Substitutions in a minibinder against a Rieske domain-containing protein

The starting design is a helical minibinder of 79 residues that sets its second and third helices against the target, a Rieske domain-containing protein.

Starting design: SERMRELRKELYLEYYRENYPEIPEEEFENIFDYHFDFYLERVAEGESEEDALEFFIRLLKLRLETEKERYLRRRRRRQ

Target: MSGRYRLTSVETVENEGTWLFTVRDERDEDVEVLLVPCEDDEGGAVEAWVNSCTHEAQPLYREGVGAAVREGAVVCPKHGSMFDTCSGYCDNGPAAETTLPSVEISVEDGQVYLTDGDVRFLRAGPSEDDDDDDGPSSTSHLRL

The two are predicted to dock like this:
């Protein structure tokens, strides 16, 4: 049972409206993933979508800024493509007829678990590599 | 431009303070600046300034409403 990591509670996702975490994929790339509440007739409680608009890859959620959500959809901040929180599908704007990539999660007893065997959990919150631009001795600043 | 960014931010501060007192001012500024960057990109890509501004205002208000709702939920839950 080693492929399961507890992320957060359903209550936390509902209270915050969105919840961001970072994984590393099989290509050794950091990927931000956004949990959102989903209330539909199929009983979904939380879904996990890659934090990147399918049109031009801009983030849907930015730390310190958040994300815009309207009527069950996350709104891309550049051109307003709306991605349904339950399906990830976009029917408008430049990203129309695309679906956000996801990672596998499960919800059990009010808790959300990362269950996707193709990624590795790195941290709750965003990728870290943008904040150390004033570091005097680091060569890893090139990890943009 | 950065001058235009600051002038528009000052213009919207009164509206923000009256309608979104739940949101800390630093957070408003982050939200504003993020969406203003996309406004500048849209204009640089050829959208008219008038259209890009209308869209910026609409998205800014939508984001602020989303954040206000988050703060109201947290206060109601006493967290």
């Amino acid at each position: 049972m080693s492929g399961r990591y507890r992320l957060t509670s359903v209550e936390t996702v509902e209270n915050e409206g969105t919840w961001l975490f970072t994984v590393r994929d099989e290509r050794d790339e950091d990927v931000e993933v956004l949990l959102v509440p989903c209330e539909d007739d199929e009983g979904g409680a939380v879904e996990a979508w890659v934090n990147s608009c399918t049109h031009e890859a801009q983030p849907l959620y930015r730390e310190g800024v958040g994300a815009a959500v309207r009527e069950g959809a996350v709104v891309c901040p550049k051109h307003g493509s709306m991605f349904d929180t339950c399906s990830g599908y976009c029917d408008n704007g430049p990203a129309a007829e695309t679906t956000l990539p996801s990672v596998e999660i499960s919800v059990e007893d009010g808790q959300v678990y990362l269950t996707d065997g193709d990624v590795r959990f790195l941290r709750a919150g965003p990728s870290e590599d943008d904040d150390d631009d004033d570091g005097p001795s680091s060569t890893s600043h090139l990890r943009l | 431009s950065e001058r235009m960014r600051e002038l528009r931010k000052e213009l919207y501060l009164e509206y923000y303070r009256e309608n979104y007192p739940e949101i800390p001012e630093e957070e408003f500024e982050n939200i504003f600046d993020y969406h203003f960057d996309f406004y500048l990109e849209r204009v640089a890509e050829g959208e008219s300034e008038e259209d890009a501004l209308e869209f910026f205002i609409r998205l800014l208000k939508l984001r602020l409403e989303t954040e206000k709702e988050r703060y109201l939920r947290r206060r109601r839950r006493r967290q």

On binder helix 2, I31, Y34 and F38 cover target loops around Q58, V65 and P77, while E41, R42 and E45 gather around target K78. Helix 3 runs from target H79 past A68 to the target's helical stretch at E11 to E16. All structures and outcomes here are computed from predicted interfaces, not measured.

1. R to K at position 70 sends computed binding down. In helix 3, the arginine lies against target E16 and forms a salt bridge with it. Lysine keeps the charge, so arginine's reach or forked tip may matter, although the variant has no reliable pose to confirm this.

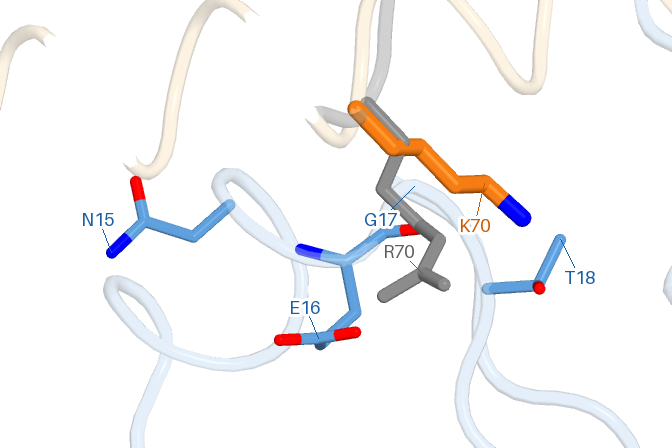
R to K at position 70, overlaid on the earlier pose, with the old side chain gray, the new one orange and target N15, E16 and G17 blue. The close-ups each come from a single predicted structure, whose polar contacts are dashed; only those that persist from model to model count as bonds in the text.

2. With E to W at position 41, computed binding goes down. This helix 2 glutamate pairs with target K78. The variant cannot be placed with confidence, but trading a complementary charge for a bulky neutral ring is a plausible cost.

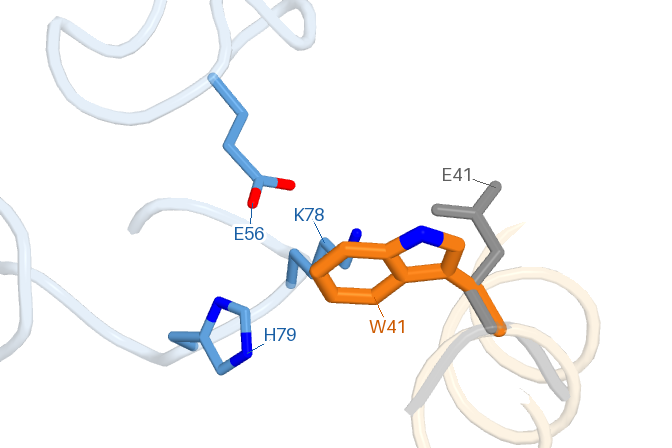
E to W at position 41, overlaid on the earlier pose beside target E56, K78 and H79.

3. E to A at position 14 leaves computed binding about level. Neither side chain at this helix 1 site keeps a contact with the target, which probably explains the indifference. The substitution is not kept.

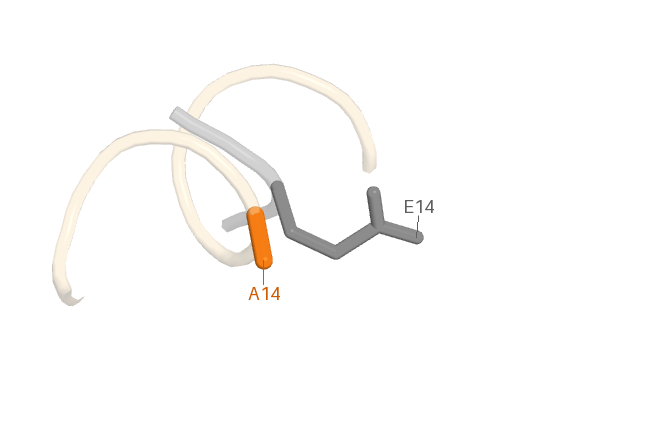
E to A at position 14, with no target residue near enough to draw.

4. After F to E at position 38, computed binding falls sharply. The helix 2 ring rests on target Q58, P77 and K78. No dependable pose emerges for glutamate, whose charge presumably makes it a poor cover for the proline ring and the lysine's hydrocarbon stem.

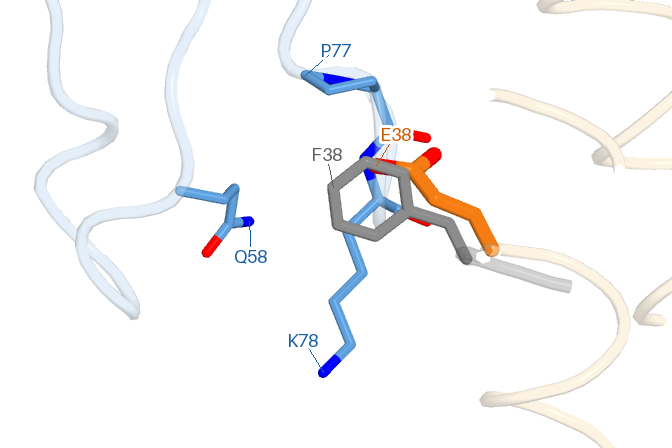
F to E at position 38, overlaid on the earlier pose against target Q58, P77 and K78.

5. This design combines L to W at position 59, R to E at position 73 and R to F at position 77, and computed binding goes down. Along helix 3, L59 touches target P77, R73 hydrogen bonds to the backbone of target E14 and N15, and R77 engages target E11 and N15. Added bulk, reversed charge or lost polar bonds could each be responsible, and the new pose is uncertain.

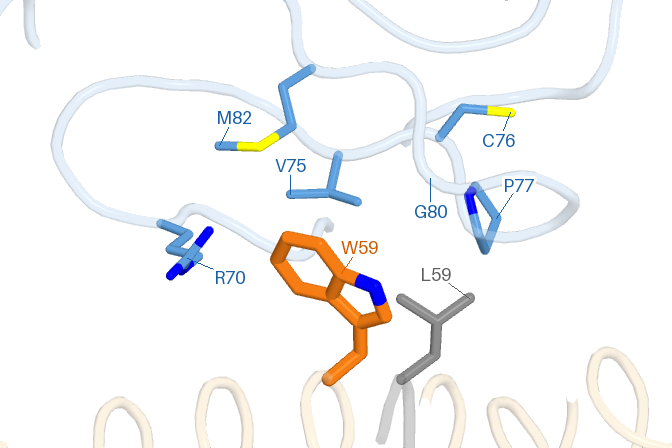
L to W at position 59, near target V75, P77 and G80.

6. Y to A at position 34 makes little difference to computed binding. From helix 2, tyrosine hydrogen bonds to the backbone of target P59 and leans on R62, V65 and P77. Alanine retains only V65, while binder L59 loses target P77 and binder L62 loses target A68. The contacts do not explain this tolerance. The starting sequence remains the working design.

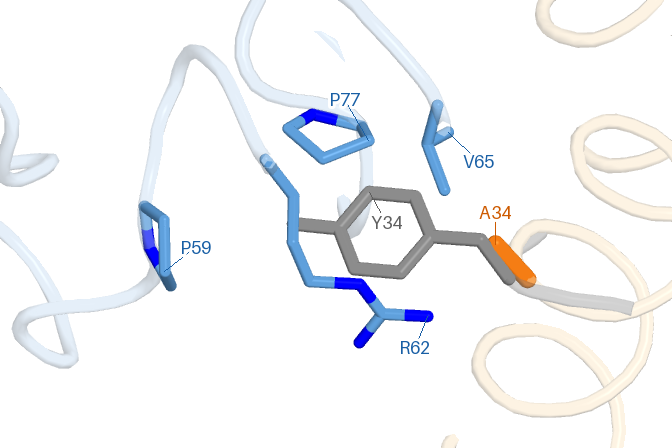
Y to A at position 34, with target P59, R62, V65 and P77.

7. With L to I at position 62, computed binding goes up. Leucine on helix 3 meets target A68, R70 and V75, whereas isoleucine meets only target R70. Branching nearer the backbone may fit this strand better, but the contacts alone do not account for the gain. This becomes the working design.

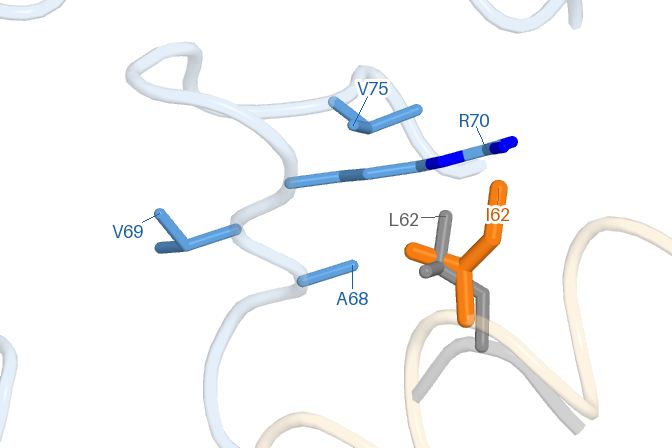
L to I at position 62, facing target A68, V69, R70 and V75.

8. F to L at position 55 drives computed binding far down. The helix 3 phenylalanine lies against target H79, and the leucine variant has no trustworthy placement. Leucine may lack the reach or flat surface to meet the histidine ring.

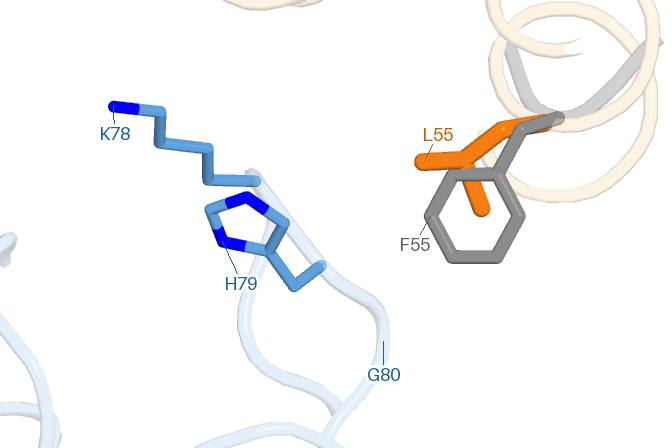
F to L at position 55, overlaid on the earlier pose near target K78, H79 and G80.

9. I to Y at position 31, F to L at position 38 and R to Y at position 42 together lower computed binding steeply. On helix 2, I31 touches target V65, F38 covers target Q58, P77 and K78, and R42 bonds to the backbone of target K78. With the new pose unresolved, no single substitution can be blamed.

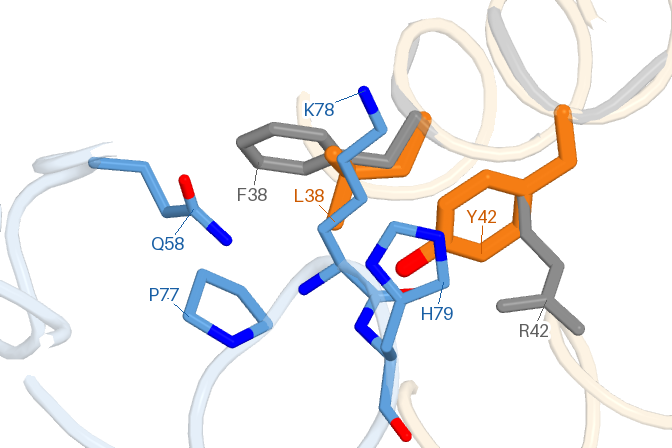
R to Y at position 42 and F to L at position 38, overlaid on the earlier pose by target Q58, P77, K78 and H79.

10. For F to D at position 38, computed binding goes down a long way. The ring that covered target Q58, P77 and K78 gives way to a short acid, and the pose becomes uncertain. As with glutamate, the nearby target lysine apparently cannot compensate for lost nonpolar packing.

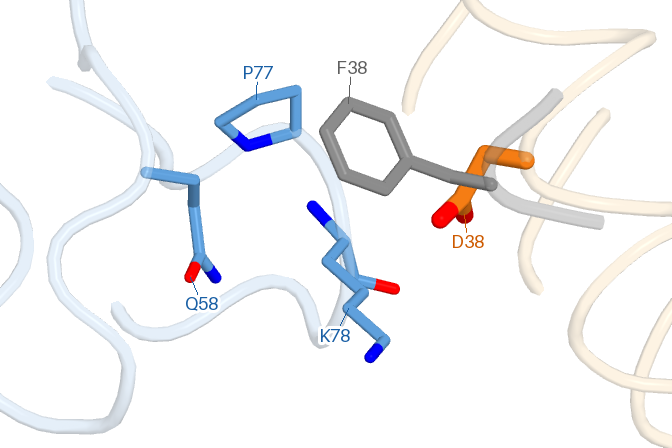
F to D at position 38, overlaid on the earlier pose against target Q58, P77 and K78.

11. N to D at position 30 brings a large drop in computed binding. The helix 2 asparagine only grazes target G64 and V65, and the variant is not reliably positioned. Such light contact does not explain the loss, though the similar shapes suggest that the new charge is involved.

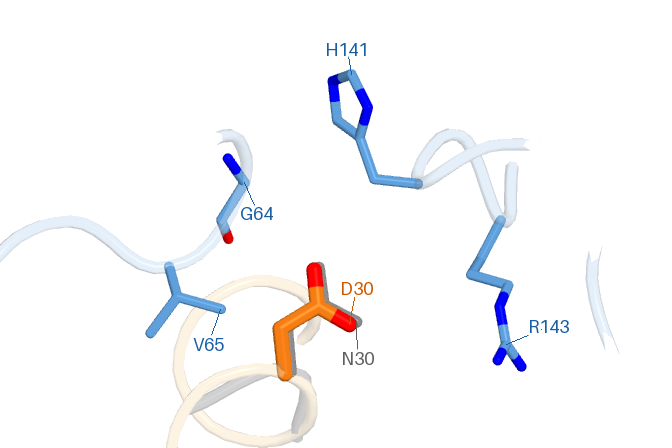
N to D at position 30, overlaid on the earlier pose near target G64, V65, H141 and R143.

12. On changing R to Q at position 42, computed binding falls heavily. Arginine donates a hydrogen bond to the backbone of target K78. Glutamine is also a donor, but may hold its amide in an unsuitable place; its pose is too uncertain to tell.

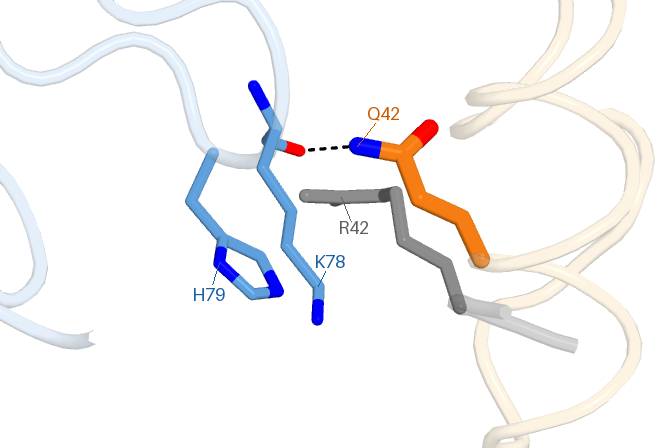
R to Q at position 42, beside target K78 and H79.

13. Combining N to D at position 30, E to F at position 41 and F to V at position 55 takes computed binding far down. The original residues respectively brush target G64 and V65, pair with K78 and rest on H79. No clear pose results. D30 was very costly alone, so the share of the other two is unknown.

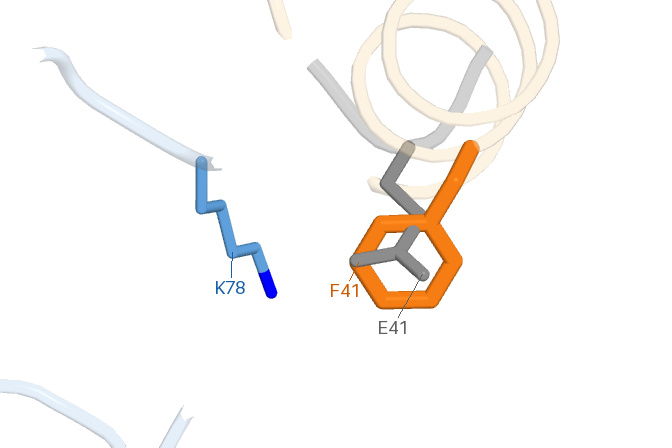
E to F at position 41, beside target K78.

14. With R to L at position 63, computed binding holds roughly steady. The helix 3 arginine hydrogen bonds to the backbone of target V65 and A67 and lies along G66 to A68; leucine keeps just the packing on A67 and A68. Elsewhere, binder F55 gains target K78 and binder I62 gains target A68, while binder Y34 and T66 lose target P77 and A68 respectively. These shifts may cancel out. The working design keeps R63.

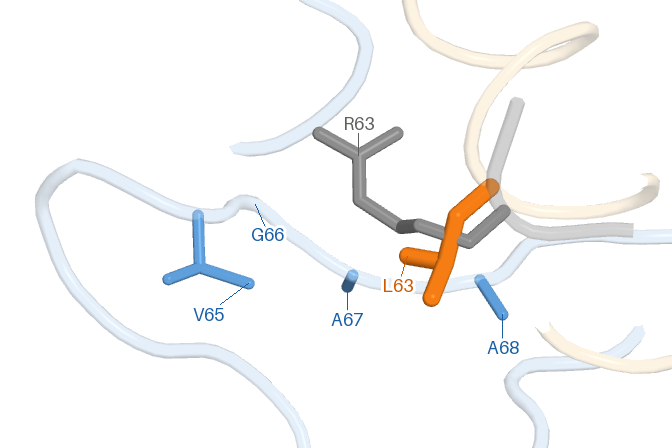
R to L at position 63, along target V65, G66, A67 and A68.

15. L to I at position 59 raises computed binding. In the working design, leucine touches target K78, whereas isoleucine sits on target V75 and P77, nonpolar partners that plausibly suit its branched shape. Binder F55 also picks up target P77 and K78, although binder T66 loses target A68. I59 is carried forward alongside I62.

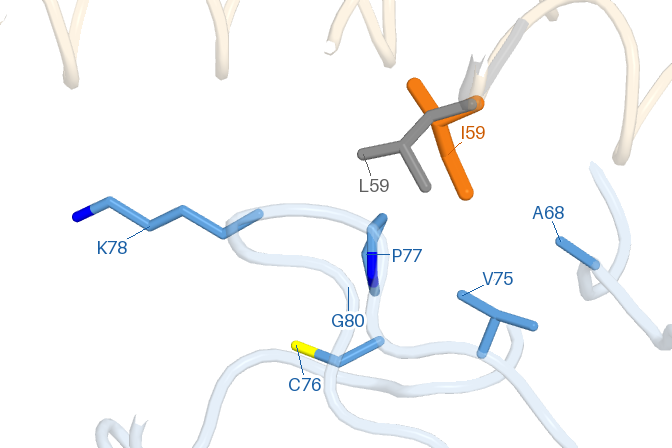
L to I at position 59, among target V75, P77, K78 and G80.

16. This design makes R to N at position 42, F to R at position 55 and R to L at position 74, and computed binding goes up. N42 preserves arginine's packing and backbone hydrogen bond at target K78, and hydrogen bonds to target H79 where arginine only touched it. R55 keeps just H79 from phenylalanine's spread across target P77 to G80. On helix 3, L74 exchanges a salt bridge with target E16 for contact with N15. Meanwhile, binder I59 trades target V75 for G80, and binder Y34 loses its bond to target P59. The new bond to H79 may help, but no substitution is tested alone. All three enter the working design.

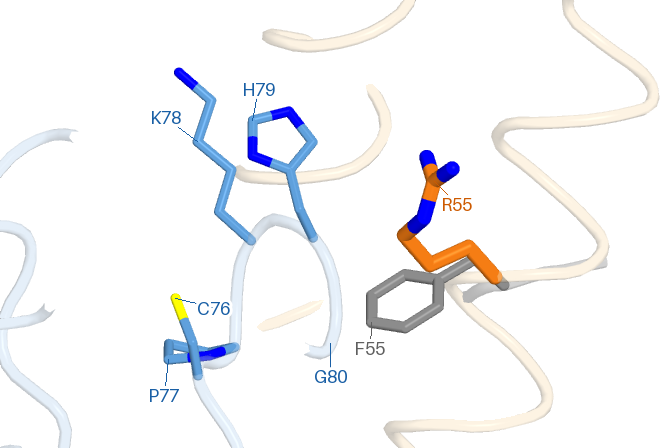
F to R at position 55, near target P77, K78, H79 and G80.

17. F to D at position 38, made in this updated background, sends computed binding sharply down. Phenylalanine still covers target Q58, P77 and K78, and the aspartate variant again lacks a credible pose. The changes nearby seem not to have made an acid any more welcome.

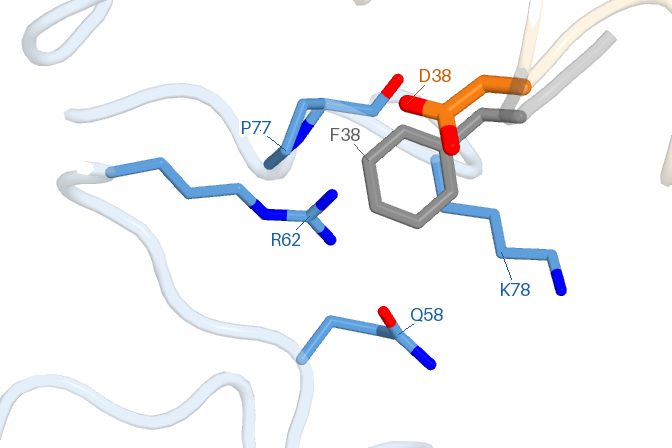
F to D at position 38, with target Q58, R62, P77 and K78.

18. After R to A at position 73, computed binding drops greatly. Arginine hydrogen bonds to the backbone of target E14 and N15, while alanine makes no lasting contact. Binder R70 also stops packing against target E16, suggesting that R73 helps seat this end of helix 3. The arginine stays.

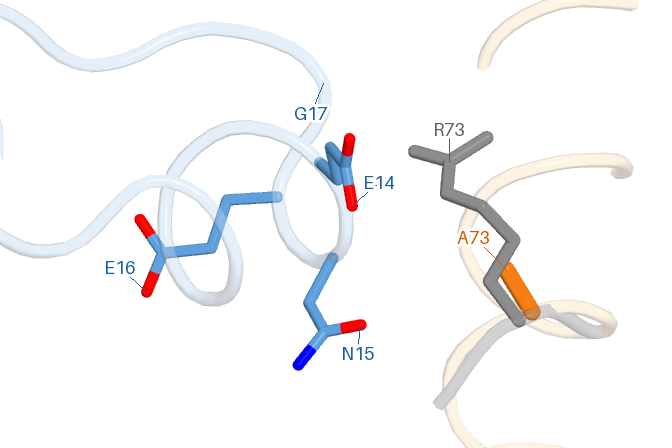
R to A at position 73, facing target E14, N15, E16 and G17.

The best overall is design 16, which carries N42, R55, I59, I62 and L74. Its interface is confidently predicted, and its computed binding is far above that of the start.

Final design: SERMRELRKELYLEYYRENYPEIPEEEFENIFDYHFDFYLENVAEGESEEDALERFIRILKIRLETEKERYLRLRRRRQ

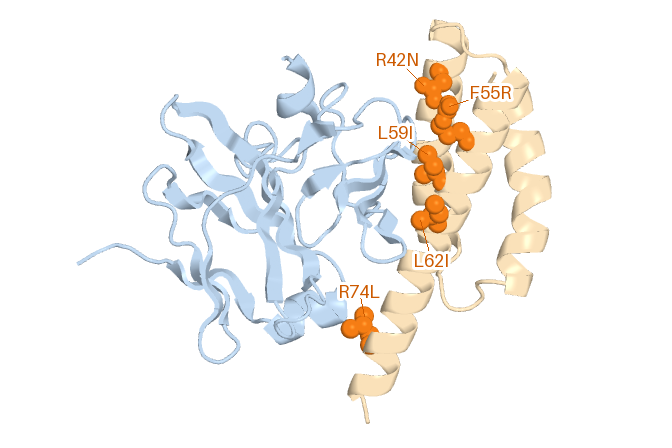
The whole final complex, with the target pale blue, the binder pale orange and side chains that differ from the start as orange spheres.

On helix 2, the predictions favor a nonpolar ring at binder position 38 over target Q58, P77 and K78, an acid at 41 to pair with that lysine, and neutral asparagine at 30. On helix 3, they favor isoleucine at 59 and 62, against target P77 and the target's A68 to R70 strand, and arginine at 70 and 73 to engage target E14 to E16. Around target H79, binder N42 and R55 are supported only as a set with the more distant L74. Binder positions 14, 34 and 63 each tolerate the one replacement tried.

The predictions argue against acids at binder positions 30 and 38, tryptophan at 41 and alanine at 73. They also disfavor the mild-looking choices of glutamine at 42, leucine at 55 and lysine at 70, where side-chain length and shape appear to matter along with polarity.